The surface we are covering is a largely hydrophobic stretch of beta strands, flanked by helices, on a fungal lipase-type domain-containing protein from Steinernema carpocapsae. Our binder is a 64-residue minibinder.

Here is the target: MVEPLVEEGITVAVVGYDLATKRPLREVVDQVKRAVKFIVDYFPYVEITIGGHSAGGHLASLALSELPEIDRISTLVSICGVYELDDIVHTYIGRLIHLTSEMARNCSLDAAKLVQKFGDKPIVFLKSEFDAPRLKQQNLDLEGVLRSLGAKDLRSVEIPNVDHFSIIENLRFKNHSATRTLIEALGR

And here is the starting binder: GRVRIYILRRRGDPREVFVFIDDDDDDDDEEFARLFSPGDDDVLEEVVIDDDDDDPEVVVRRLQ

Computed backbone of the complex, before any changes:
């Protein structure tokens, strides 16, 4: 994904964090927040977009809602985000990351807080045509809640002919519709 | 625990930054950095933030 963006003159900072199988989810969120804070300080005087895919979409949104450095972030991008932690608590994934109902509540995105801090800036949702219906519905539900709470520039785009994973894989191709859509969301 | 950030850009002053929160394993992040082949005009940096309770240490390393 990185090469087409760099060819457009966009610096890409890929944030890696400890697996939730090894650390409580709250610690993972706090790692993401520290990474974002470092990046904001490391690149003064430039526009910064934060985004993520799947679980990364949730982490990006949650970190943005909790960080005091909101003014330096100009855009939030979600790519097939996964937001309903209650849906995974009792699943194989929830057991693998030791997710309790209390941790799920602690690490759930507060839509009102996000709109209070970021509601006047672009929020972009990219979704895959062939993603799971429940995941697509989660994104549509969140989009509706954010709009009802006053988000002023919310964009929702469904990318054709991709699934939950191929949407990211195809970002390596500069001419793919997912790639062009992402670059346009970054103000290009 | 540690936070790793891989920064890839053209040489010169950056005008825009996209912060991507990766949903992959930390090991996959290291493989990603190794598999990505920056061109001659590119800069690749690794940032490691050690998140000990007292005072986080930050190490910045230029890989290219």
């Amino acid at each position: 994904m990185v090469e087409p963006l760099v060819e457009e003159g966009i610096t890409v900072a890929v944030v890696g964090y400890d697996l939730a199988t090894k650390r409580p989810l709250r610690e993972v969120v706090d790692q993401v927040k520290r990474a974002v804070k470092f990046i904001v300080d490391y690149f003064p005087y430039v526009e910064i977009t934060i985004g993520g895919h799947s679980a990364g979409g949730h982490l990006a949104s949650l970190a943005l809602s909790e960080l005091p450095e909101i003014d330096r972030i100009s855009t939030l991008v979600s790519i097939c985000g996964v937001y309903e932690l209650d849906d995974i608590v009792h699943t194989y994934i929830g057991r693998l990351i030791h997710l309790t109902s209390e941790m799920a509540r602690n690490c759930s995105l507060d839509a009102a807080k996000l709109v209070q801090k970021f509601g006047d800036k672009p929020i972009v949702f990219l979704k895959s045509e062939f993603d799971a219906p429940r995941l697509k519905q989660q994104n549509l539900d969140l989009e509706g809640v954010l709009r009802s709470l006053g988000a002023k520039d919310l964009r929702s785009v469904e990318i054709p002919n991709v699934d939950h994973f191929s949407i990211i894989e195809n970002l390596r191709f500069k001419n793919h519709s997912a790639t062009r859509t992402l670059i346009e969301a970054l103000g290009r | 625990g540690r936070v790793r950030i891989y920064i890839l850009r053209r040489r010169g002053d950056p005008r825009e930054v996209f912060v991507f929160i990766d949903d992959d394993d930390d090991d996959d992040d290291e493989e990603f950095a190794r598999l990505f082949s920056p061109g001659d005009d590119d800069v690749l940096e690794e940032v490691v933030i050690d998140d000990d309770d007292d005072d986080p240490e930050v190490v910045v390393r230029r890989l290219q």

The binder's first two strands form backbone hydrogen bonds with target strands around Thr11 to Gly16 and Glu47 to Gly51, while its third and fourth strands rest against the target helix bearing Arg34 and Phe38. Every structure and outcome here is computed, by comparing predicted interfaces, and none is measured. A script chooses the substitutions, always in the binder, and applies them to the best design so far, which we call the reference.

## Design 1

We begin with Arg2Leu, Ile7Phe, Ile21Arg and Val47Ala, which the calculation strongly disfavors. No reliable complex emerges. In the reference, binder Ile7 touches target Tyr42 and Phe43, binder Val47 touches target Phe38, and binder Ile21 nestles among target Val15, Tyr17, Val32 and Leu59. Burying a charge in that last, oily pocket is a plausible cause, though the other substitutions may contribute.

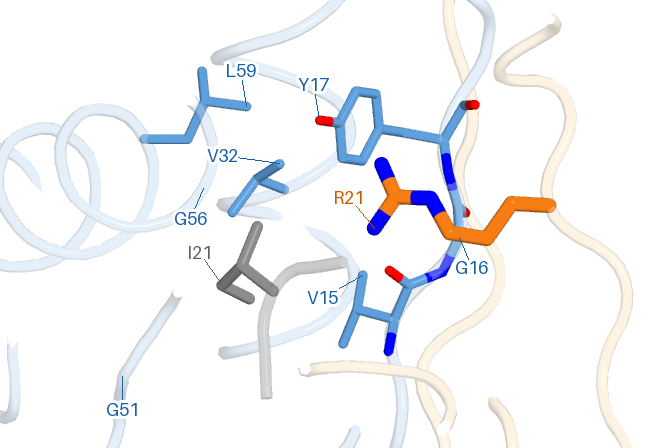
Ile21Arg is overlaid on the reference pose near target Val15, Tyr17, Val32 and Leu59, with the old side chain gray, the new one orange and target residues blue. The close-ups each come from a single predicted structure, whose polar contacts are dashed; the text follows the consensus of the predictions, so the two can differ.

## Design 2

Phe36His with Glu45Asp is predicted to be neutral. Histidine preserves the loop's contact with target Val2, while the shorter aspartate loses the hydrogen bond to target Tyr42. That bond appears dispensable, as does binder Asp26's contact with target Tyr17, which also disappears. The reference stands.

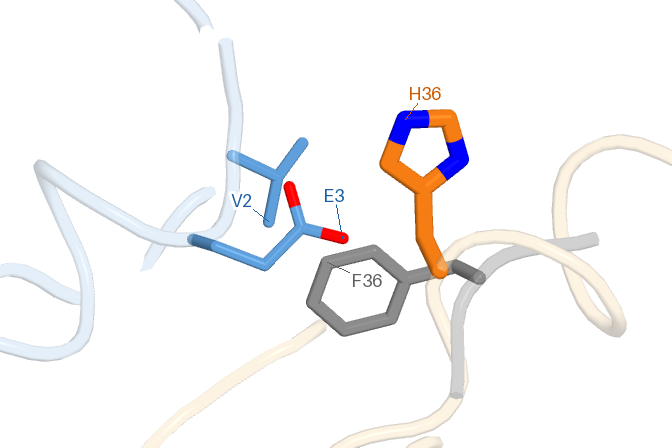
Phe36His is shown beside target Val2 and Glu3.

## Design 3

Next come Arg10Phe and Phe32Met, together computed to be unfavorable. The new phenylalanine keeps target Val6 and adds Gly9, while methionine only grazes target Val14. Binder Asp26 again leaves target Tyr17, but that was tolerated a moment ago. The contacts offer no clear explanation, and we keep the starting design.

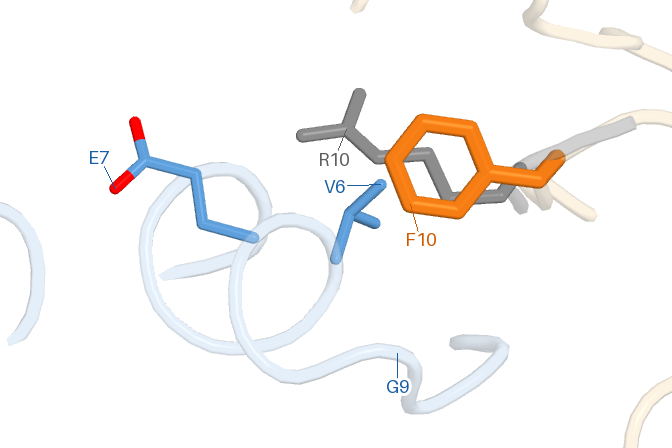
Arg10Phe appears with target Val6, Glu7 and Gly9.

## Design 4

The pair Glu16Pro and Asp22Val is favored by the calculation. Proline keeps the binder loop's backbone bond to target Thr11 and trades a salt bridge with target Arg188 for packing against it. Valine, in the second strand, retains the backbone bond to target Val15. A stiffer loop may help, as may a strand-friendly residue replacing a charge, but we cannot separate them. Both enter the new reference.

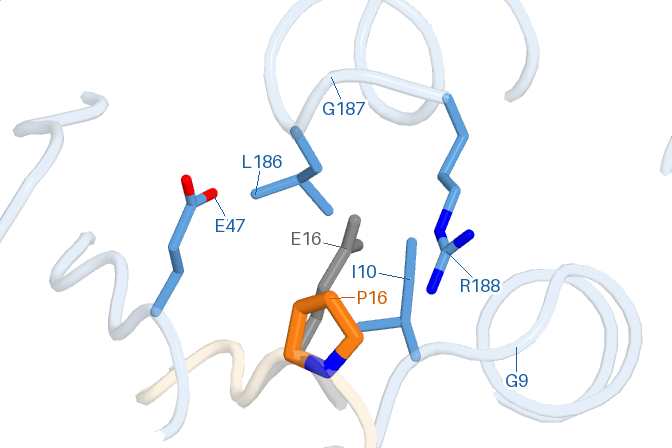
Glu16Pro is drawn with target Gly9, Ile10, Glu47 and Arg188.

## Design 5

For Arg9Lys with Val22Pro, the prediction is neutral. Lysine, another long positive side chain, lies against target Thr11 as arginine did. Proline has no amide hydrogen to donate and loses the backbone pairing with target Val15, but gains contacts with target Val14 and Tyr17, perhaps in compensation. Neither substitution is kept.

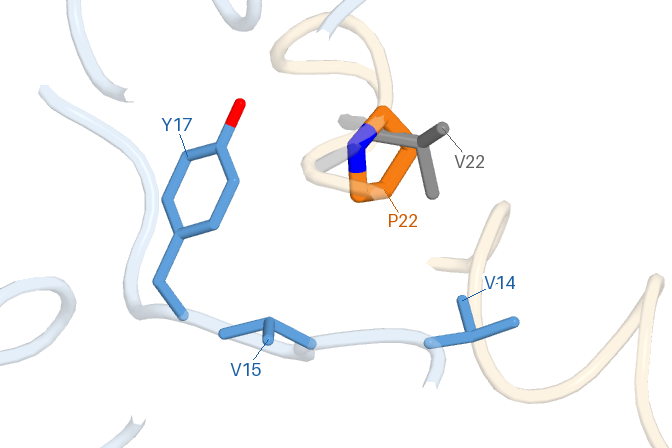
Val22Pro is shown near target Val14, Val15 and Tyr17.

## Design 6

Arg15Ser, Ile21Pro, Asp23Glu and Leu35Met are jointly predicted to be beneficial. Serine gives the binder loop a hydrogen bond to target Thr11, and the longer glutamate reaches target Tyr17 and Leu19. Methionine loses a backbone bond to target Met1. Proline keeps target Tyr17 and Val32 but surrenders much of isoleucine's packing and its backbone bonds, so filling this pocket seems unnecessary. The new contacts may outweigh the losses, and all four substitutions carry forward.

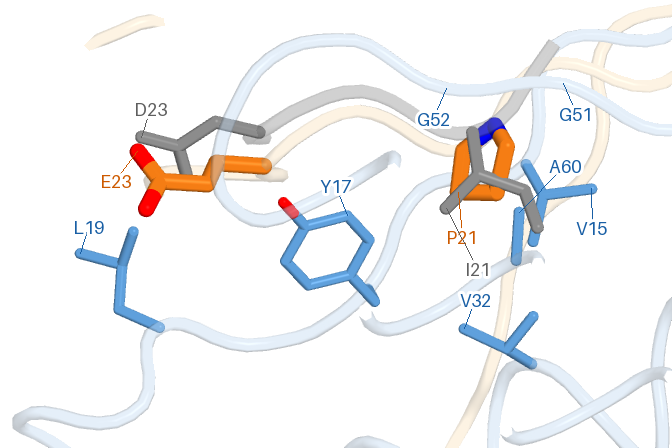
Ile21Pro and Asp23Glu appear with target Val15, Tyr17, Leu19 and Val32.

## Design 7

Now we try Ser15Val, Phe20Leu, Val22Tyr and Phe36Trp, and the calculation disfavors them. Valine replaces the hydrogen bond to target Thr11 with nonpolar contact. Leucine keeps the backbone pairing but loses the ring's packing around target Gly52 and His53. Tyrosine and tryptophan preserve their predecessors' contacts. The lost serine bond may matter, though no cause is isolated, and design 6 remains the reference.

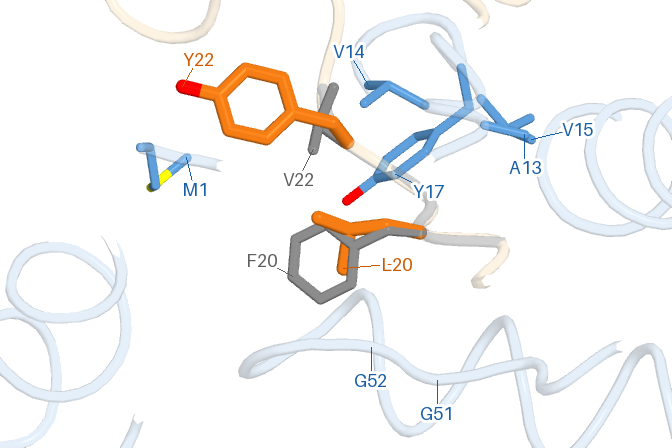
Phe20Leu and Val22Tyr are drawn with target Ala13, Val14, Val15, Tyr17 and Gly52.

## Design 8

Phe20Thr and Met35Arg produce no appreciable predicted change and are not retained. Threonine also gives up the ring's packing, but keeps the backbone bonds to target Ala13 and Val15, touches target Val14 and hydrogen bonds to the backbone of target Gly51. An aromatic ring therefore seems optional here. Binder position 35 has little contact either way.

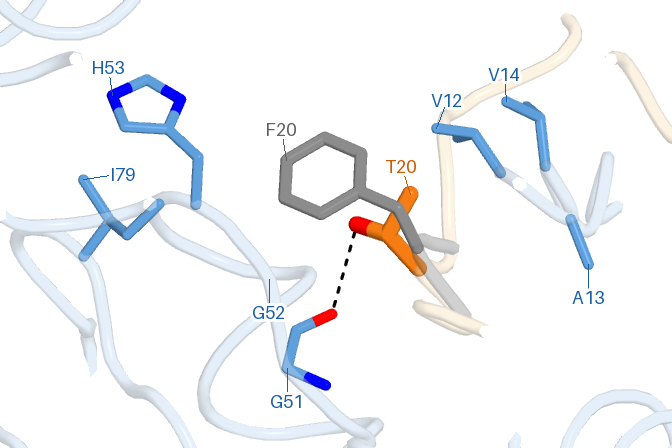
Phe20Thr is shown among target Ala13, Val14, Gly51 and His53.

## Design 9

Val17Ala with Val19Thr is computed to be strongly unfavorable, leaving no trustworthy pose. In the reference these second-strand valines pair with the target backbone, the first touching target Phe43 and Ile48, the second target Ile39 and Ile50. Alanine removes bulk, and threonine puts a hydroxyl among hydrocarbons. Either could undermine this hydrophobic core, and both are discarded.

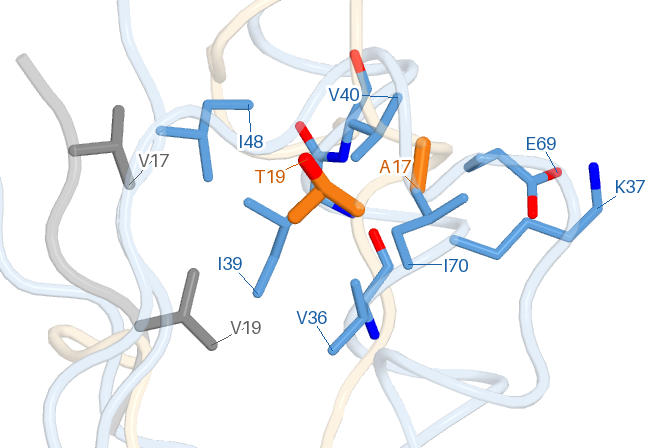
Val17Ala and Val19Thr are overlaid on the reference pose near target Val36, Ile39 and Ile48.

## Design 10

With Gly1Glu, Asp25Tyr, Phe32Gly and Glu45Asp, the predicted effect is neutral. The terminal glutamate touches target Gln31 but approaches the like-charged target Glu27. The other substitutions give up, respectively, a salt bridge to target Lys22, packing against target Val14 and the hydrogen bond to target Tyr42. These contacts seem to contribute little, and the reference is unchanged.

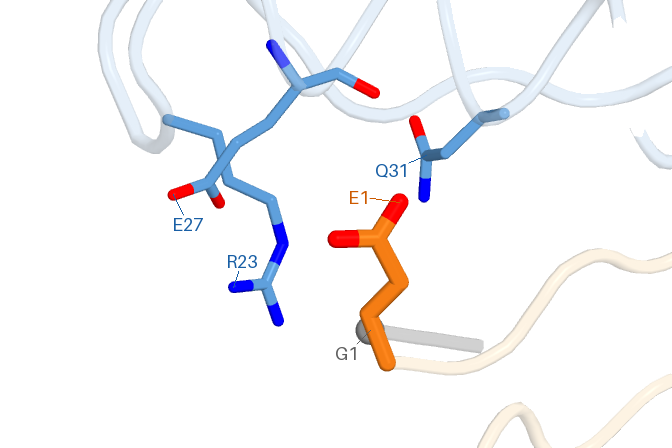
Gly1Glu appears with target Arg23, Glu27 and Gln31.

## Design 11

The calculation strongly disfavors Val17Pro with Phe20Arg. No convincing complex forms, so we reason from the reference, which we keep. Binder Val17 pairs with the backbone of target Glu47 and Thr49, and proline cannot donate such a bond. Arginine would bring a charge into the close quarters around target Gly52 and His53. Either could disrupt the strand.

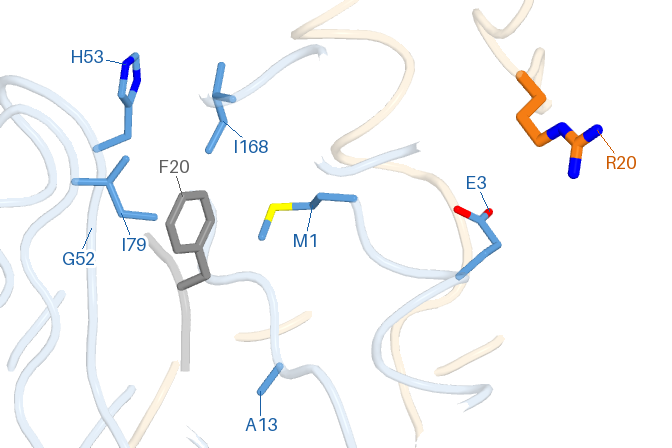
Phe20Arg is overlaid on the reference pose near target Met1, Gly52, His53 and Ile168.

## Design 12

Arg9Asn, Phe18Pro, Asp51Glu and Val58Tyr are predicted to be severely deleterious, with no dependable pose, and are dropped. Binder Phe18 normally packs against target Leu5, Leu182 and Leu186 while pairing with target Thr11 and Ala13. Proline would compromise both roles, making it the likeliest suspect. However, binder positions 9, 51 and 58 also touch the target, at Thr11, Arg34 and Phe38 respectively.

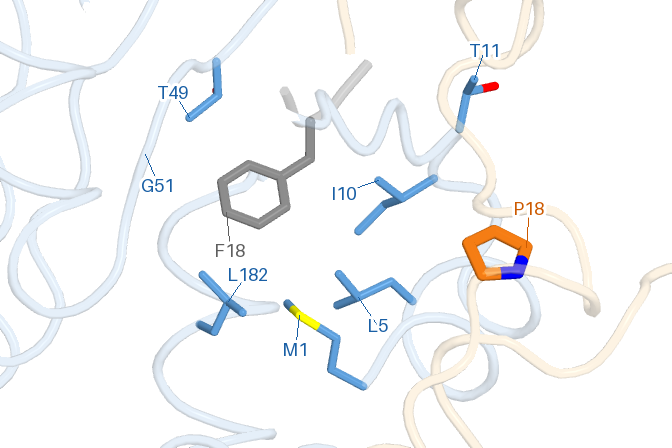
Phe18Pro is overlaid on the reference pose among target Leu5, Thr11, Thr49 and Leu182.

## Design 13

Phe32Tyr with Asp51His comes out neutral in the calculation. Tyrosine, in the binder's helix, only brushes target Val14. Histidine, in the third strand, still lies against target Arg34 but loses the salt bridge, suggesting that this charge pair is optional. We stay with design 6.

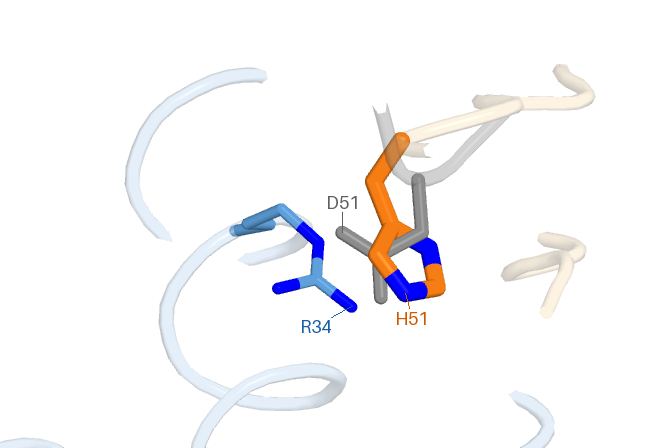
Asp51His is shown beside target Arg34.

## Design 14

Arg10Glu and Asp24Trp are computed to make no real difference. Binder position 10 only skims target Val6 and Glu7, which may explain why reversing its charge is tolerated. Tryptophan repeats aspartate's contact with target Gly16 and backbone bond to target Tyr17, so its bulk finds no new partner. Neither is adopted.

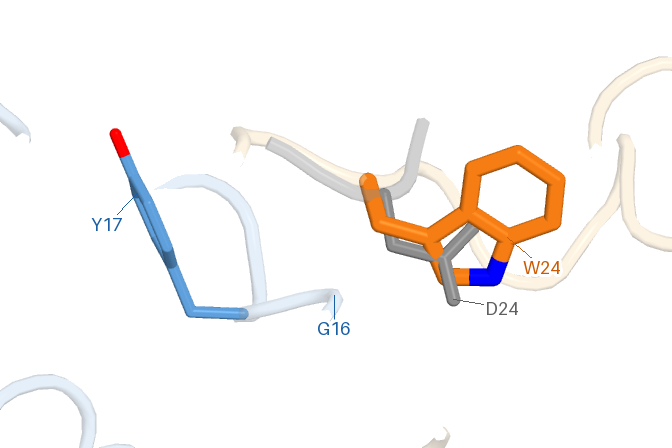
Asp24Trp is drawn with target Gly16 and Tyr17.

## Design 15

Asp25Asn with Asp51Glu is predicted to be neutral. The uncharged asparagine loses the loop's salt bridge to target Lys22 and its contact with target Leu19. Glutamate preserves the bridge to target Arg34, which makes it an unlikely cause of the result in design 12. The reference holds.

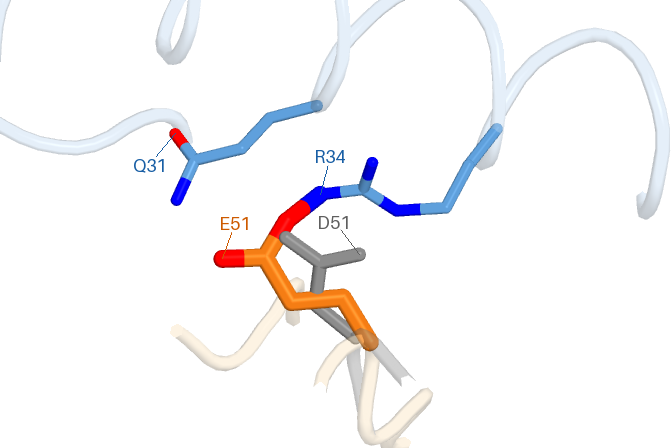
Asp51Glu appears with target Gln31 and Arg34.

## Design 16

The calculation neither favors nor disfavors Leu8Gln, Pro21Leu, Val22Ile and Phe32Leu. Glutamine and isoleucine preserve the earlier contacts, while binder Leu32 leaves target Val14. Binder Leu21 refills the pocket toward target Leu59 and Ala60 and restores backbone pairing with target Gly51. More contact, then, need not improve the prediction, and we keep the reference.

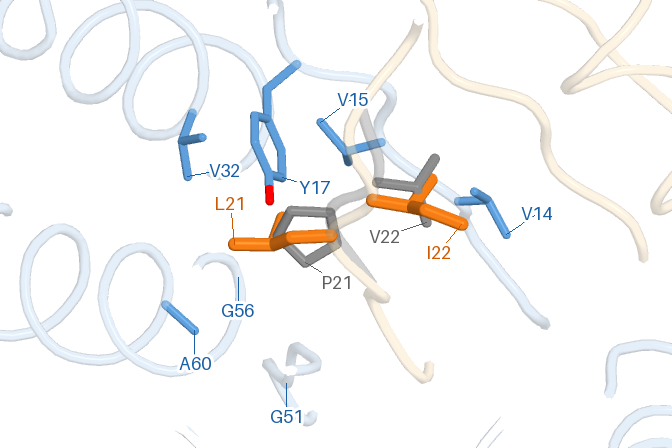
Pro21Leu and Val22Ile are shown with target Val14, Val15, Tyr17, Val32 and Ala60.

## Design 17

Tyr6Trp, Val19Arg, Val22Leu and Phe36Leu are computed to be highly unfavorable, yield no credible complex and are set aside. In the reference, binder Tyr6 pairs with the backbone of target Val14, which binder Val22 and Phe36 also touch. Arginine looks the most disruptive, since it would push a long, charged chain against target Ile39 and Ile50. That inference fits design 9, though neither design isolates position 19.

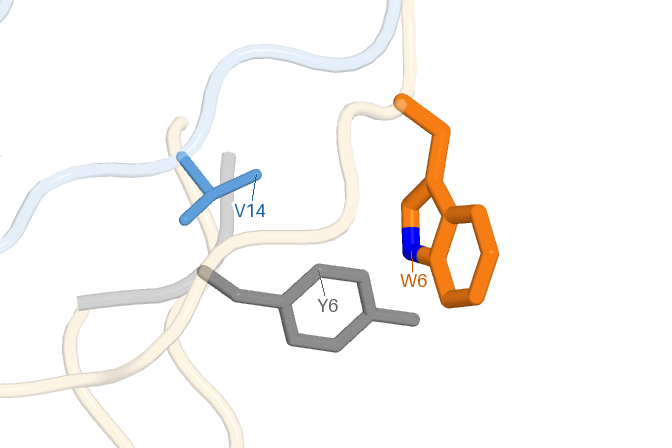
Tyr6Trp is overlaid on the reference pose beside target Val14.

## Design 18

Asp24Ala with Phe32Leu is predicted to be beneficial. Alanine keeps the backbone bond to target Tyr17 but loses packing against target Gly16, and leucine leaves target Val14 to graze Gly16. The contacts do not explain the gain. Phe32Leu appeared in a neutral design, and so did removal of the Asp24 charge, so credit stays with the pair. Both enter the new reference.

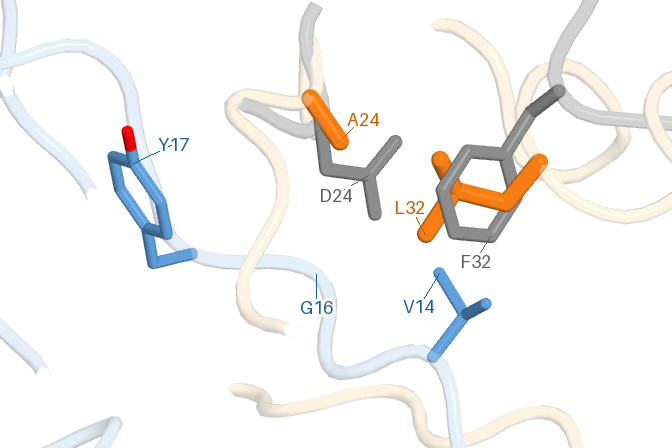
Asp24Ala and Phe32Leu are drawn with target Val14, Gly16 and Tyr17.

## What the predictions favor

Design 18 is the best overall, with a confidently modelled interface that the calculation favors by a wide margin over the start. It carries Arg15Ser, Glu16Pro, Ile21Pro, Asp22Val, Asp23Glu, Asp24Ala, Phe32Leu and Leu35Met.

Its sequence is: GRVRIYILRRRGDPSPVFVFPVEADDDDDEELARMFSPGDDDVLEEVVIDDDDDDPEVVVRRLQ

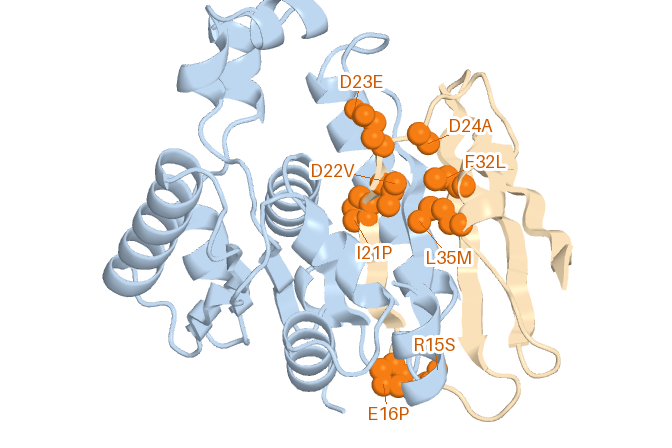
The final complex shows the target in pale blue and the binder in pale orange, with side chains that differ from the start as orange spheres.

So what does this target want? The predictions favor backbone pairing along its strands, supported by hydrophobic side chains. On the binder, that means valines at 17 and 19 facing target Ile39, Phe43, Ile48 and Ile50, and phenylalanine at 18 reaching target Leu5, Leu182 and Leu186. Binder Ile5, Ile7, Val47, Ile49 and Val58 add nonpolar cover around target Ala35 to Phe43, although none is tested alone.

Around this core, the favored combinations place serine at binder position 15, proline at 16 and 21, valine at 22, glutamate at 23 and alanine at 24. Position 20 accepts phenylalanine or threonine, position 32 accepts varied side chains, and the salt bridges to target Lys22 and Arg34 appear optional. Bearing in mind that substitutions always came in groups, the predictions argue against arginine at binder positions 19 to 21, proline at 17 or 18, and smaller or more polar replacements for the two core valines.